# Reshaping a nanobody against a phage head-tail connector protein

The starting design is a nanobody that rests all three CDR loops on a largely helical surface of a phage head-tail connector protein from Bacillales.

Target sequence: MNLQELKIRLKINDSSQDEKLEVDLEDAISYVQEYCHNDFKEGFPSTVKRAIALIVKSMNENSNVSSQSLGDMSKSFFEGATMKEAHCYLKSYRKARFL

Starting nanobody: EVQLVESGGGVVQPGGSLRLSCAASGFTLDNAFQYWYRQAAGIERELIASIAIIGDTDYVDSVKGRFTISRDNSENTMYLQMNSLRAEDTGLYYCTAKEFLYPGGRYPLSPQYWGQGTLVTVSS

Structure prediction before any mutation:
């Protein structure tokens, strides 16, 4: 999954935030790989790409949190509807086998 | 300062049970992915159980149904309940974690944190 695919899924038409979106995409992919126990080296399924886009969307929803609320921010991020929807798409991709 | 400290290892007969503990400090377990690894003599470390940040658990087939990973967020401690132990379960057991970081609008995962290990010996 690349920046262009992300921008299409999020309906972003300009390049003003491309550097931030690239970093957020990297962080979202890393989270998905860890949660699923799978690097998806053969490519991300479309359902997993949808989850990645939702995670980036959720990161943007929480971008203005101060460091004093870091613990509360973590709970708010993971308990939010956007992250819950992302996890719904990811649960069937968790492997029982670890490599 | 991040620390993971395992305890509860020991010698047990086949079919027996042990409960391993992993006390965490310097971060909160409910903000991390957590794992148990084990290492038998002469073999690479193998991941055997995981608990995700949101609480989902997963196991390798060889321990599924026998081992249960859990955590107590009020004690900041993770556990591995090991039942129906077999000789092939003998090894050094490590708890590990990857913390979800939130520095200034980014969400990276930390490098993997490692405990020192606790020895489990299953012998008749």
């Amino acid at each position: 999954m690349n920046l262009q695919e992300l921008k299409i899924r999020l309906k972003i038409n300009d390049s003003s935030q491309d550097e931030k979106l690239e970093v957020d995409l990297e962080d979202a992919i890393s989270y998905v790989q860890e949660y699923c126990h799978n690097d998806f080296k053969e490519g991300f399924p479309s359902t997993v790409k949808r989850a990645i886009a939702l995670i980036v969307k959720s990161m943007n929803e929480n971008s203005n949190v101060s460091s004093q609320s870091l613990g509360d921010m973590s709970k708010s991020f993971f308990e939010g509807a956007t992250m819950k929807e992302a996890h719904c798409y990811l649960k069937s991709y968790r492997k029982a086998r670890f490599l | 300062e991040v620390q993971l400290v395992e305890s509860g290892g020991g010698v047990v007969q086949p079919g027996g049970s042990l409960r391993l503990s992993c006390a965490a400090s310097g971060f909160t377990l409910d903000n991390a992915f957590q794992y148990w690894y084990r290492q038998a003599a002469g073999i690479e470390r193998e991941l055997i159980a995981s608990i995700a940040i949101i609480g989902d658990t997963d196991y390798v087939d060889s321990v599924k149904g026998r081992f249960t990973i859990s955590r107590d967020n009020s004690e900041n401690t993770m556990y591995l309940q090991m039942n129906s132990l077999r000789a092939e379960d003998t090894g050094l057991y490590y708890c590990t974690a990857k913390e979800f970081l939130y520095p200034g609008g980014r969400y990276p995962l930390s490098p993997q944190y490692w405990g020192q290990g606790t020895l489990v010996t299953v012998s008749s």

Numbering is sequential along each chain, without an antibody scheme. Binder F33, Y35, K98 and L109 surround target E34, while binder I53, I54 and F100 gather on target F78. Salt bridges join binder D56 to target K91 and binder R106 to target D27.

All structures and effects on binding here are a prediction model's presumably reasonable guesses, not measurements. Each design makes replacements in the parent sequence, the best nanobody so far, and only a predicted gain changes that parent.

## F33V, Y59W and K98N

What happens with one replacement per CDR: F33V, Y59W and K98N?

The result is a large predicted loss, with no reliable placement of the binder. Valine offers less surface than F33 spreads over target Y31, E34 and Y35, and neutral asparagine cannot keep the salt bridge to target E34. Either change could contribute.

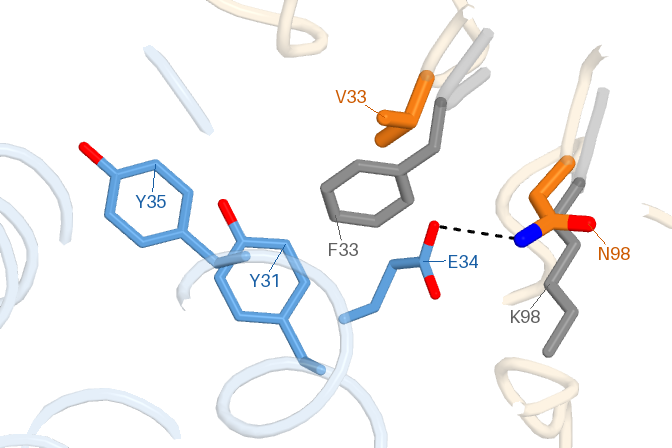
F33V and K98N beside target Y31, E34 and Y35, with old side chains gray, new ones orange and target residues blue. These views use one predicted model apiece and draw its polar contacts as dashes; the text goes by what most predictions agree on, which may be fewer bonds.

## N31D, I53V and Y102L

How does the nanobody take N31D, I53V and Y102L, again one per CDR?

Predicted binding suffers a large loss. Binder position 31 gives up its hydrogen bond to target S74, and position 102 leaves target L70 and M73. V53 still meets target F78. No single replacement can be blamed.

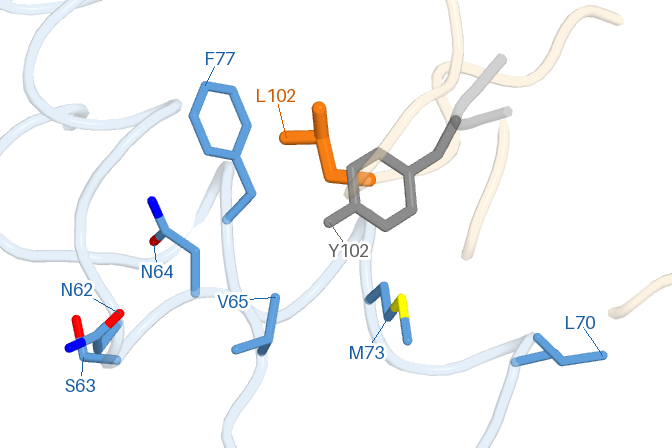
Y102L with target L70, M73 and F77.

## I54H, D56W and T57D

What follows from I54H, D56W and T57D in CDR2?

A large predicted loss follows, and the pose is uncertain. Histidine is more polar than the isoleucine lying against target Y35, F78 and H87, while bulky tryptophan lacks the charge that pairs with target K91. Both plausibly fit poorly.

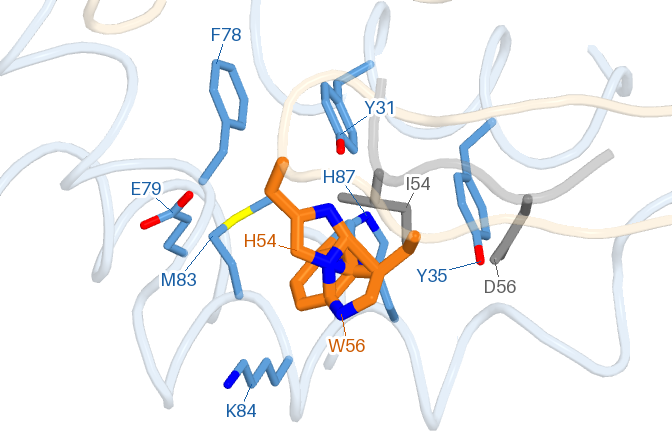
I54H and D56W near target Y35, F78 and H87.

## N31R, F33W and Y107P

How do N31R and F33W in CDR1 fare with Y107P in CDR3?

They bring a large predicted loss and no dependable pose. Tryptophan may crowd the site F33 fills. Proline lacks both a backbone NH and a hydroxyl, so it probably cannot reproduce Y107's hydrogen bonds to target D27 and M59.

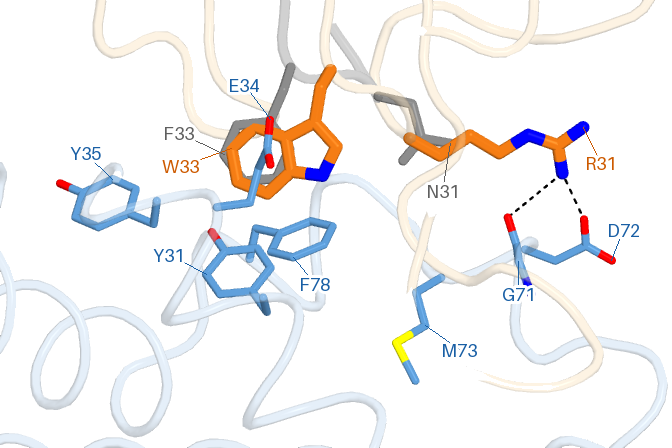
F33W and N31R with target Y31, E34, Y35 and D72.

## K98R, Y102G and P108V

What do K98R, Y102G and P108V do in CDR3?

They yield a predicted gain, and all three enter the parent sequence. R98 preserves the salt bridge to target E34, and V108, like proline, only grazes target D27. Glycine abandons the packing on target L70 and M73, which therefore seems dispensable. The contacts do not explain the improvement.

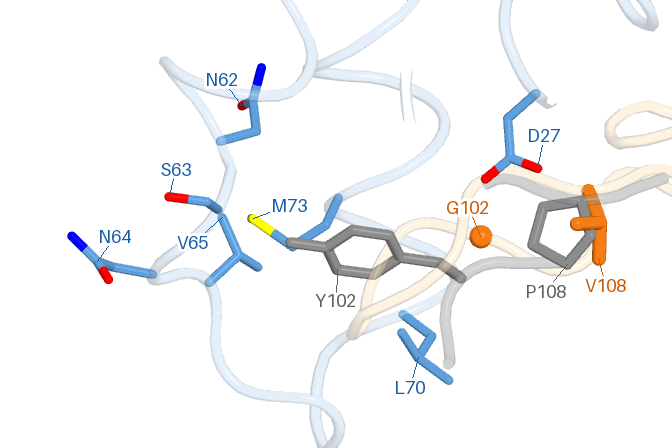
Y102G and P108V with target D27, L70 and M73.

## D30N, F100G and L109I

Where does D30N in CDR1 lead when joined by F100G and L109I in CDR3?

It leads to a large predicted loss, with the complex unresolved. F100G is the likeliest cause, since it removes a ring resting on target S74, F77 and F78, although L109I also reshapes a neighbor of target E34.

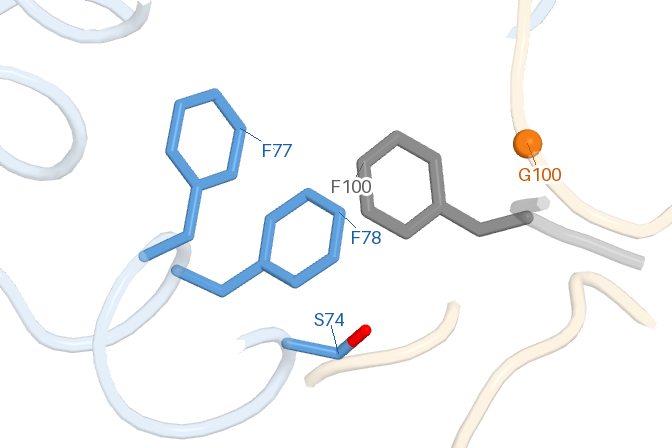
F100G overlaid on the parent pose, near target S74, F77 and F78.

## Y35W and G104D

What is the effect of Y35W in CDR1 plus G104D in CDR3?

The predicted loss is large, and no convincing pose emerges. Binder Y35 hydrogen-bonds to target E34, and a larger ring without the hydroxyl may not. G104 has no lasting target contact, but aspartate could alter the loop's shape.

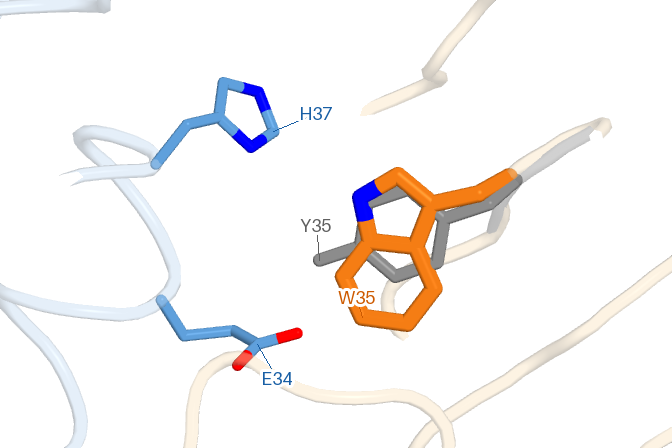
Y35W overlaid on the parent pose, beside target E34 and H37.

## F33N, S50L and R106G

How does a design with F33N, S50L and R106G, one per CDR, compare?

It shows a large predicted loss and cannot be placed reliably. Three interacting groups go at once: the ring against target Y31, E34 and Y35, the hydroxyl bonded to target H37, and the charge paired with target D27.

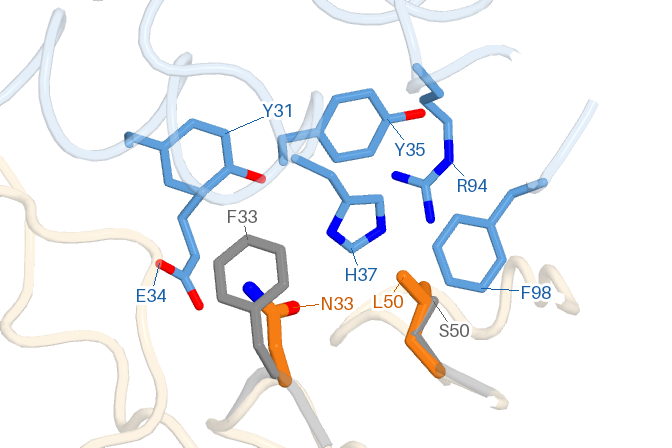
F33N and S50L overlaid on the parent pose, near target Y31, Y35 and H37.

## D56W, R98T and P103K

What comes of D56W in CDR2 with R98T and P103K in CDR3?

A large loss is predicted, leaving the pose in doubt. Neither W56 nor T98 can form the parent's salt bridges to target K91 and E34, which may account for it.

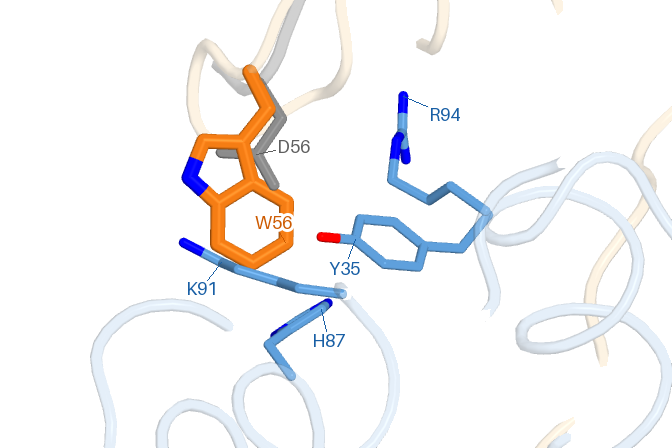
D56W overlaid on the parent pose, near target Y35 and K91.

## P103I and V108I

What do two CDR3 isoleucines, P103I and V108I, do?

Predicted binding is essentially unchanged, so the parent sequence stays. Position 103 leaves target M73, and position 108 still only brushes target D27. Elsewhere, binder S50 gains a hydrogen bond to target R94 and R106 packs against target D27. Both replaced positions appear peripheral.

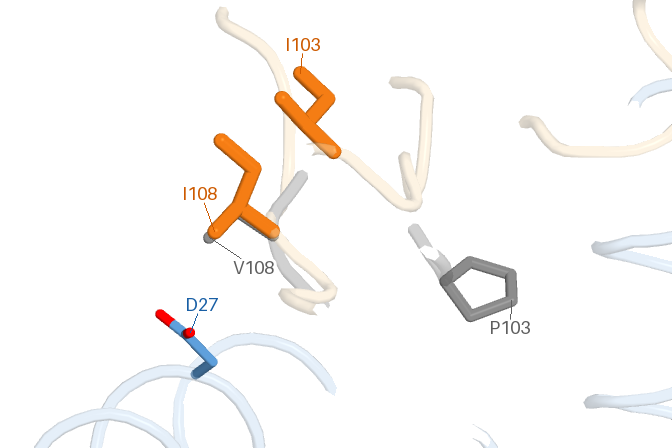
P103I and V108I with target D27, the parent overlaid on the new pose.

## G102Q and L109T

How does CDR3 respond to G102Q and L109T?

The pair causes a large predicted loss, without a trustworthy pose. Threonine is shorter and more polar than the leucine lying against target E34. Glutamine might also restrict a turn that glycine allows.

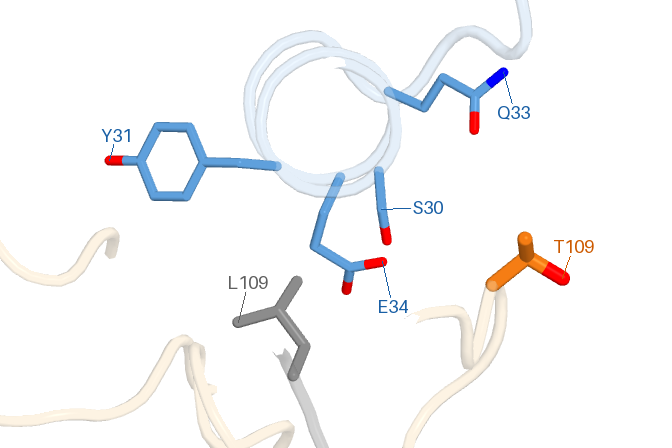
L109T overlaid on the parent pose, near target S30, Y31 and E34.

## R98N and Y107E

What if CDR3 carries R98N and Y107E?

The outcome is a large predicted loss, with no clear docking position. N98 cannot form a salt bridge with target E34. E107 swaps a ring lying on target M59 and F77 for a negative charge that target D27 may repel.

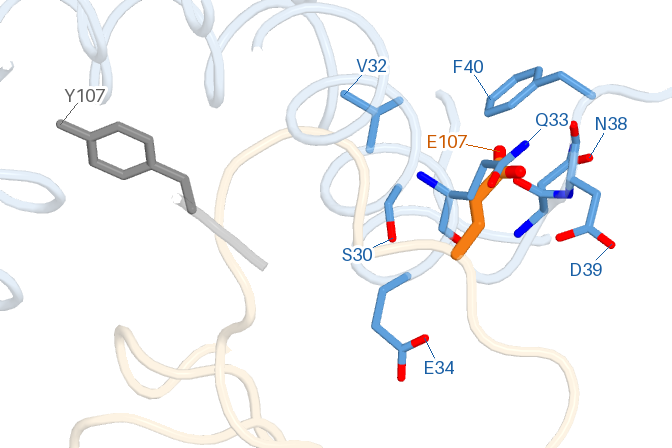
Y107E overlaid on the parent pose, with target S30, Q33 and E34.

## I54F and R98L

How do I54F in CDR2 and R98L in CDR3 perform?

Together they produce a large predicted loss. L98 still touches target E34 but cannot pair with its charge, and F54 keeps target F78 and H87 while leaving target Y35. The pose shifts, bringing the framework onto target L99 but breaking binder Y107's hydrogen bond to target N62. The new contacts apparently fail to compensate.

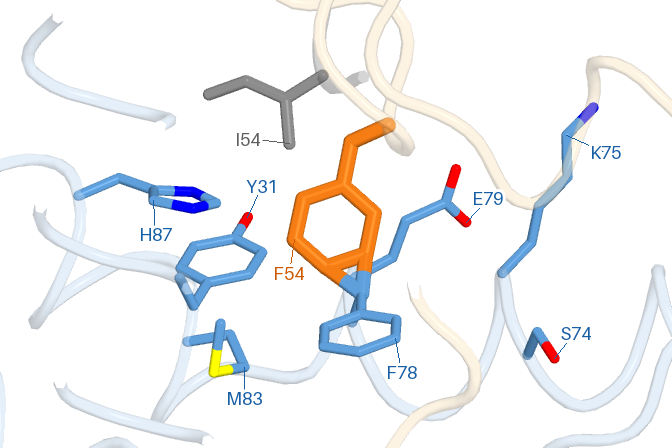
I54F among target F78, E79, M83 and H87.

## D58F and P103W

What results from D58F in CDR2 and P103W in CDR3?

A gain is predicted, and both join the parent sequence. F58 trades a salt bridge with target R94 for broader packing on target H37, R94, K95 and A96, whereas W103 only skims target V65 and S66. The pose shifts, and framework Y37, E44 and R45 engage target F98 and L99. F58 seems the likelier contributor, though it is not tested alone.

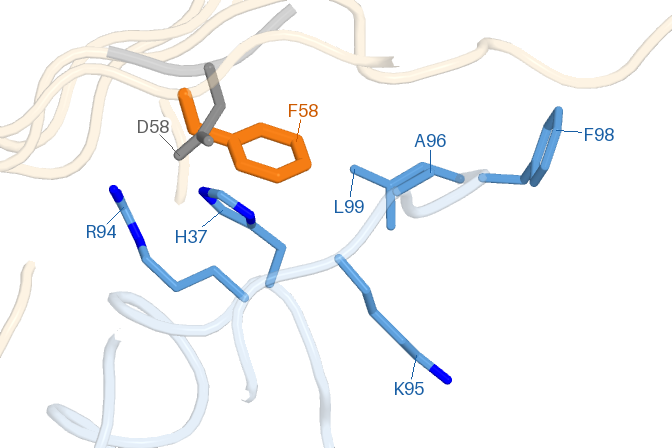
D58F with target H37, R94, K95 and A96.

## D56G and Y107E

How does D56G in CDR2 combine with Y107E in CDR3?

The combination gives a large predicted loss and an uncertain pose. Glycine removes the side chain that packs and hydrogen-bonds with target Y35, and glutamate probably suits the nonpolar target M59 and F77 poorly.

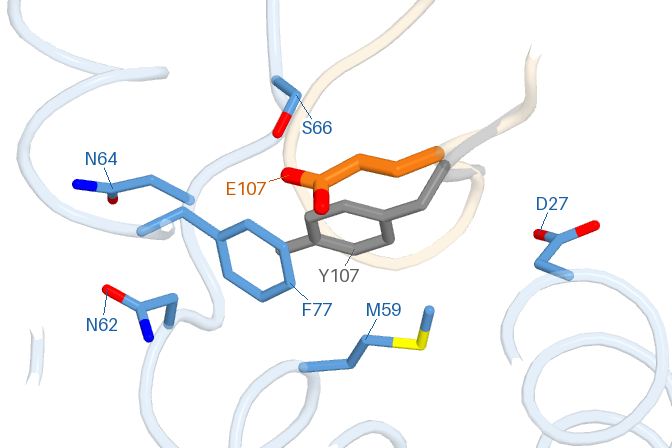
Y107E overlaid on the parent pose, near target D27, M59 and F77.

## F33L, A52R and D56L

What about F33L in CDR1 with A52R and D56L in CDR2?

This design takes a large predicted loss and has no dependable placement. All three parent residues touch target Y35. Long arginine may not fit where alanine sits, and the leucines remove an aromatic ring and a hydrogen-bond acceptor.

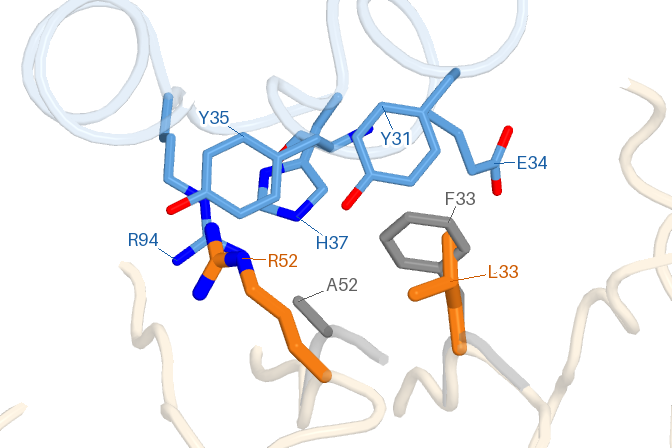
A52R and F33L overlaid on the parent pose, near target Y31, E34 and Y35.

## Y35R and L101Q

What do Y35R in CDR1 and L101Q in CDR3 bring?

They bring a large predicted loss, with the pose undetermined. Arginine might seem a natural partner for target E34, but the shape and hydroxyl of binder Y35 may matter more than charge. L101 hardly reaches target Q68, though its replacement could affect the loop.

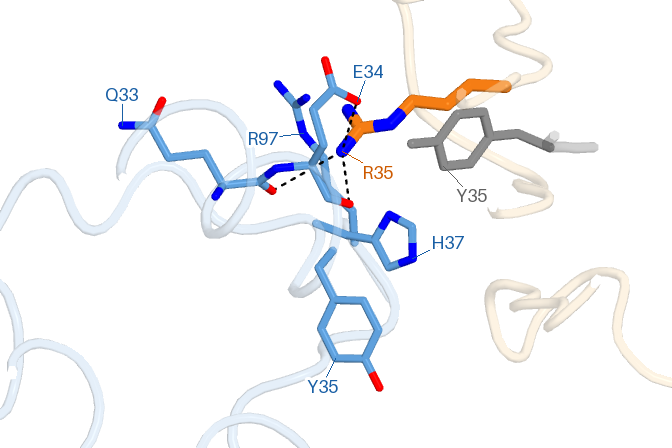
Y35R with target E34, H37 and R97.

## The resulting design and what the target wants

The best design carries D58F, K98R, Y102G, P103W and P108V, with a large predicted gain over the start and a confidently modelled interface.

Final nanobody: EVQLVESGGGVVQPGGSLRLSCAASGFTLDNAFQYWYRQAAGIERELIASIAIIGDTFYVDSVKGRFTISRDNSENTMYLQMNSLRAEDTGLYYCTAREFLGWGGRYVLSPQYWGQGTLVTVSS

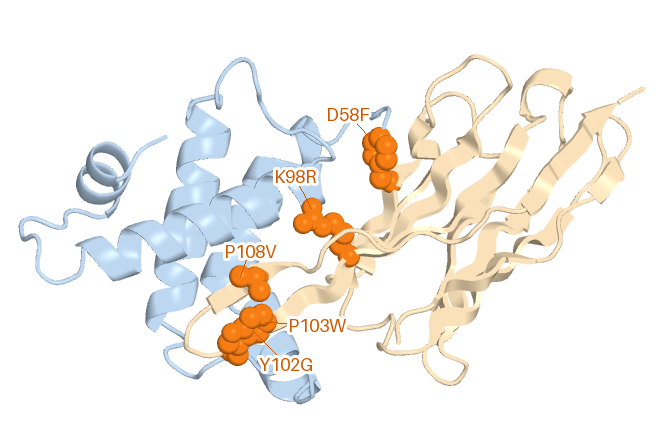
The whole final complex, with the target pale blue, the binder pale orange and side chains that differ from the start as orange spheres.

Because replacements always come in groups, preferences at single positions are inferences. The predictions favor surrounding target E34 with a positive side chain at binder position 98, tyrosine at 35 and leucine at 109, while binder R106 pairs with target D27.

They also favor closely fitted nonpolar side chains on the target's aromatic surface: binder F33 on target Y31 and Y35, binder I54 and F100 on target F78, and binder Y107 on target M59 and F77. Small A52 and hydrogen-bonding D56 complete the binder's fit around target Y35. An aromatic ring at binder position 58 appears to suit the target's C-terminal loop, which the framework also holds.

Binder positions 103 and 108 look more tolerant, and 102 can do without its ring. The predictions disfavor designs that neutralize position 98, resize F33, replace the rings at 35, 100 or 107, or add bulk at 52, 54 or 56.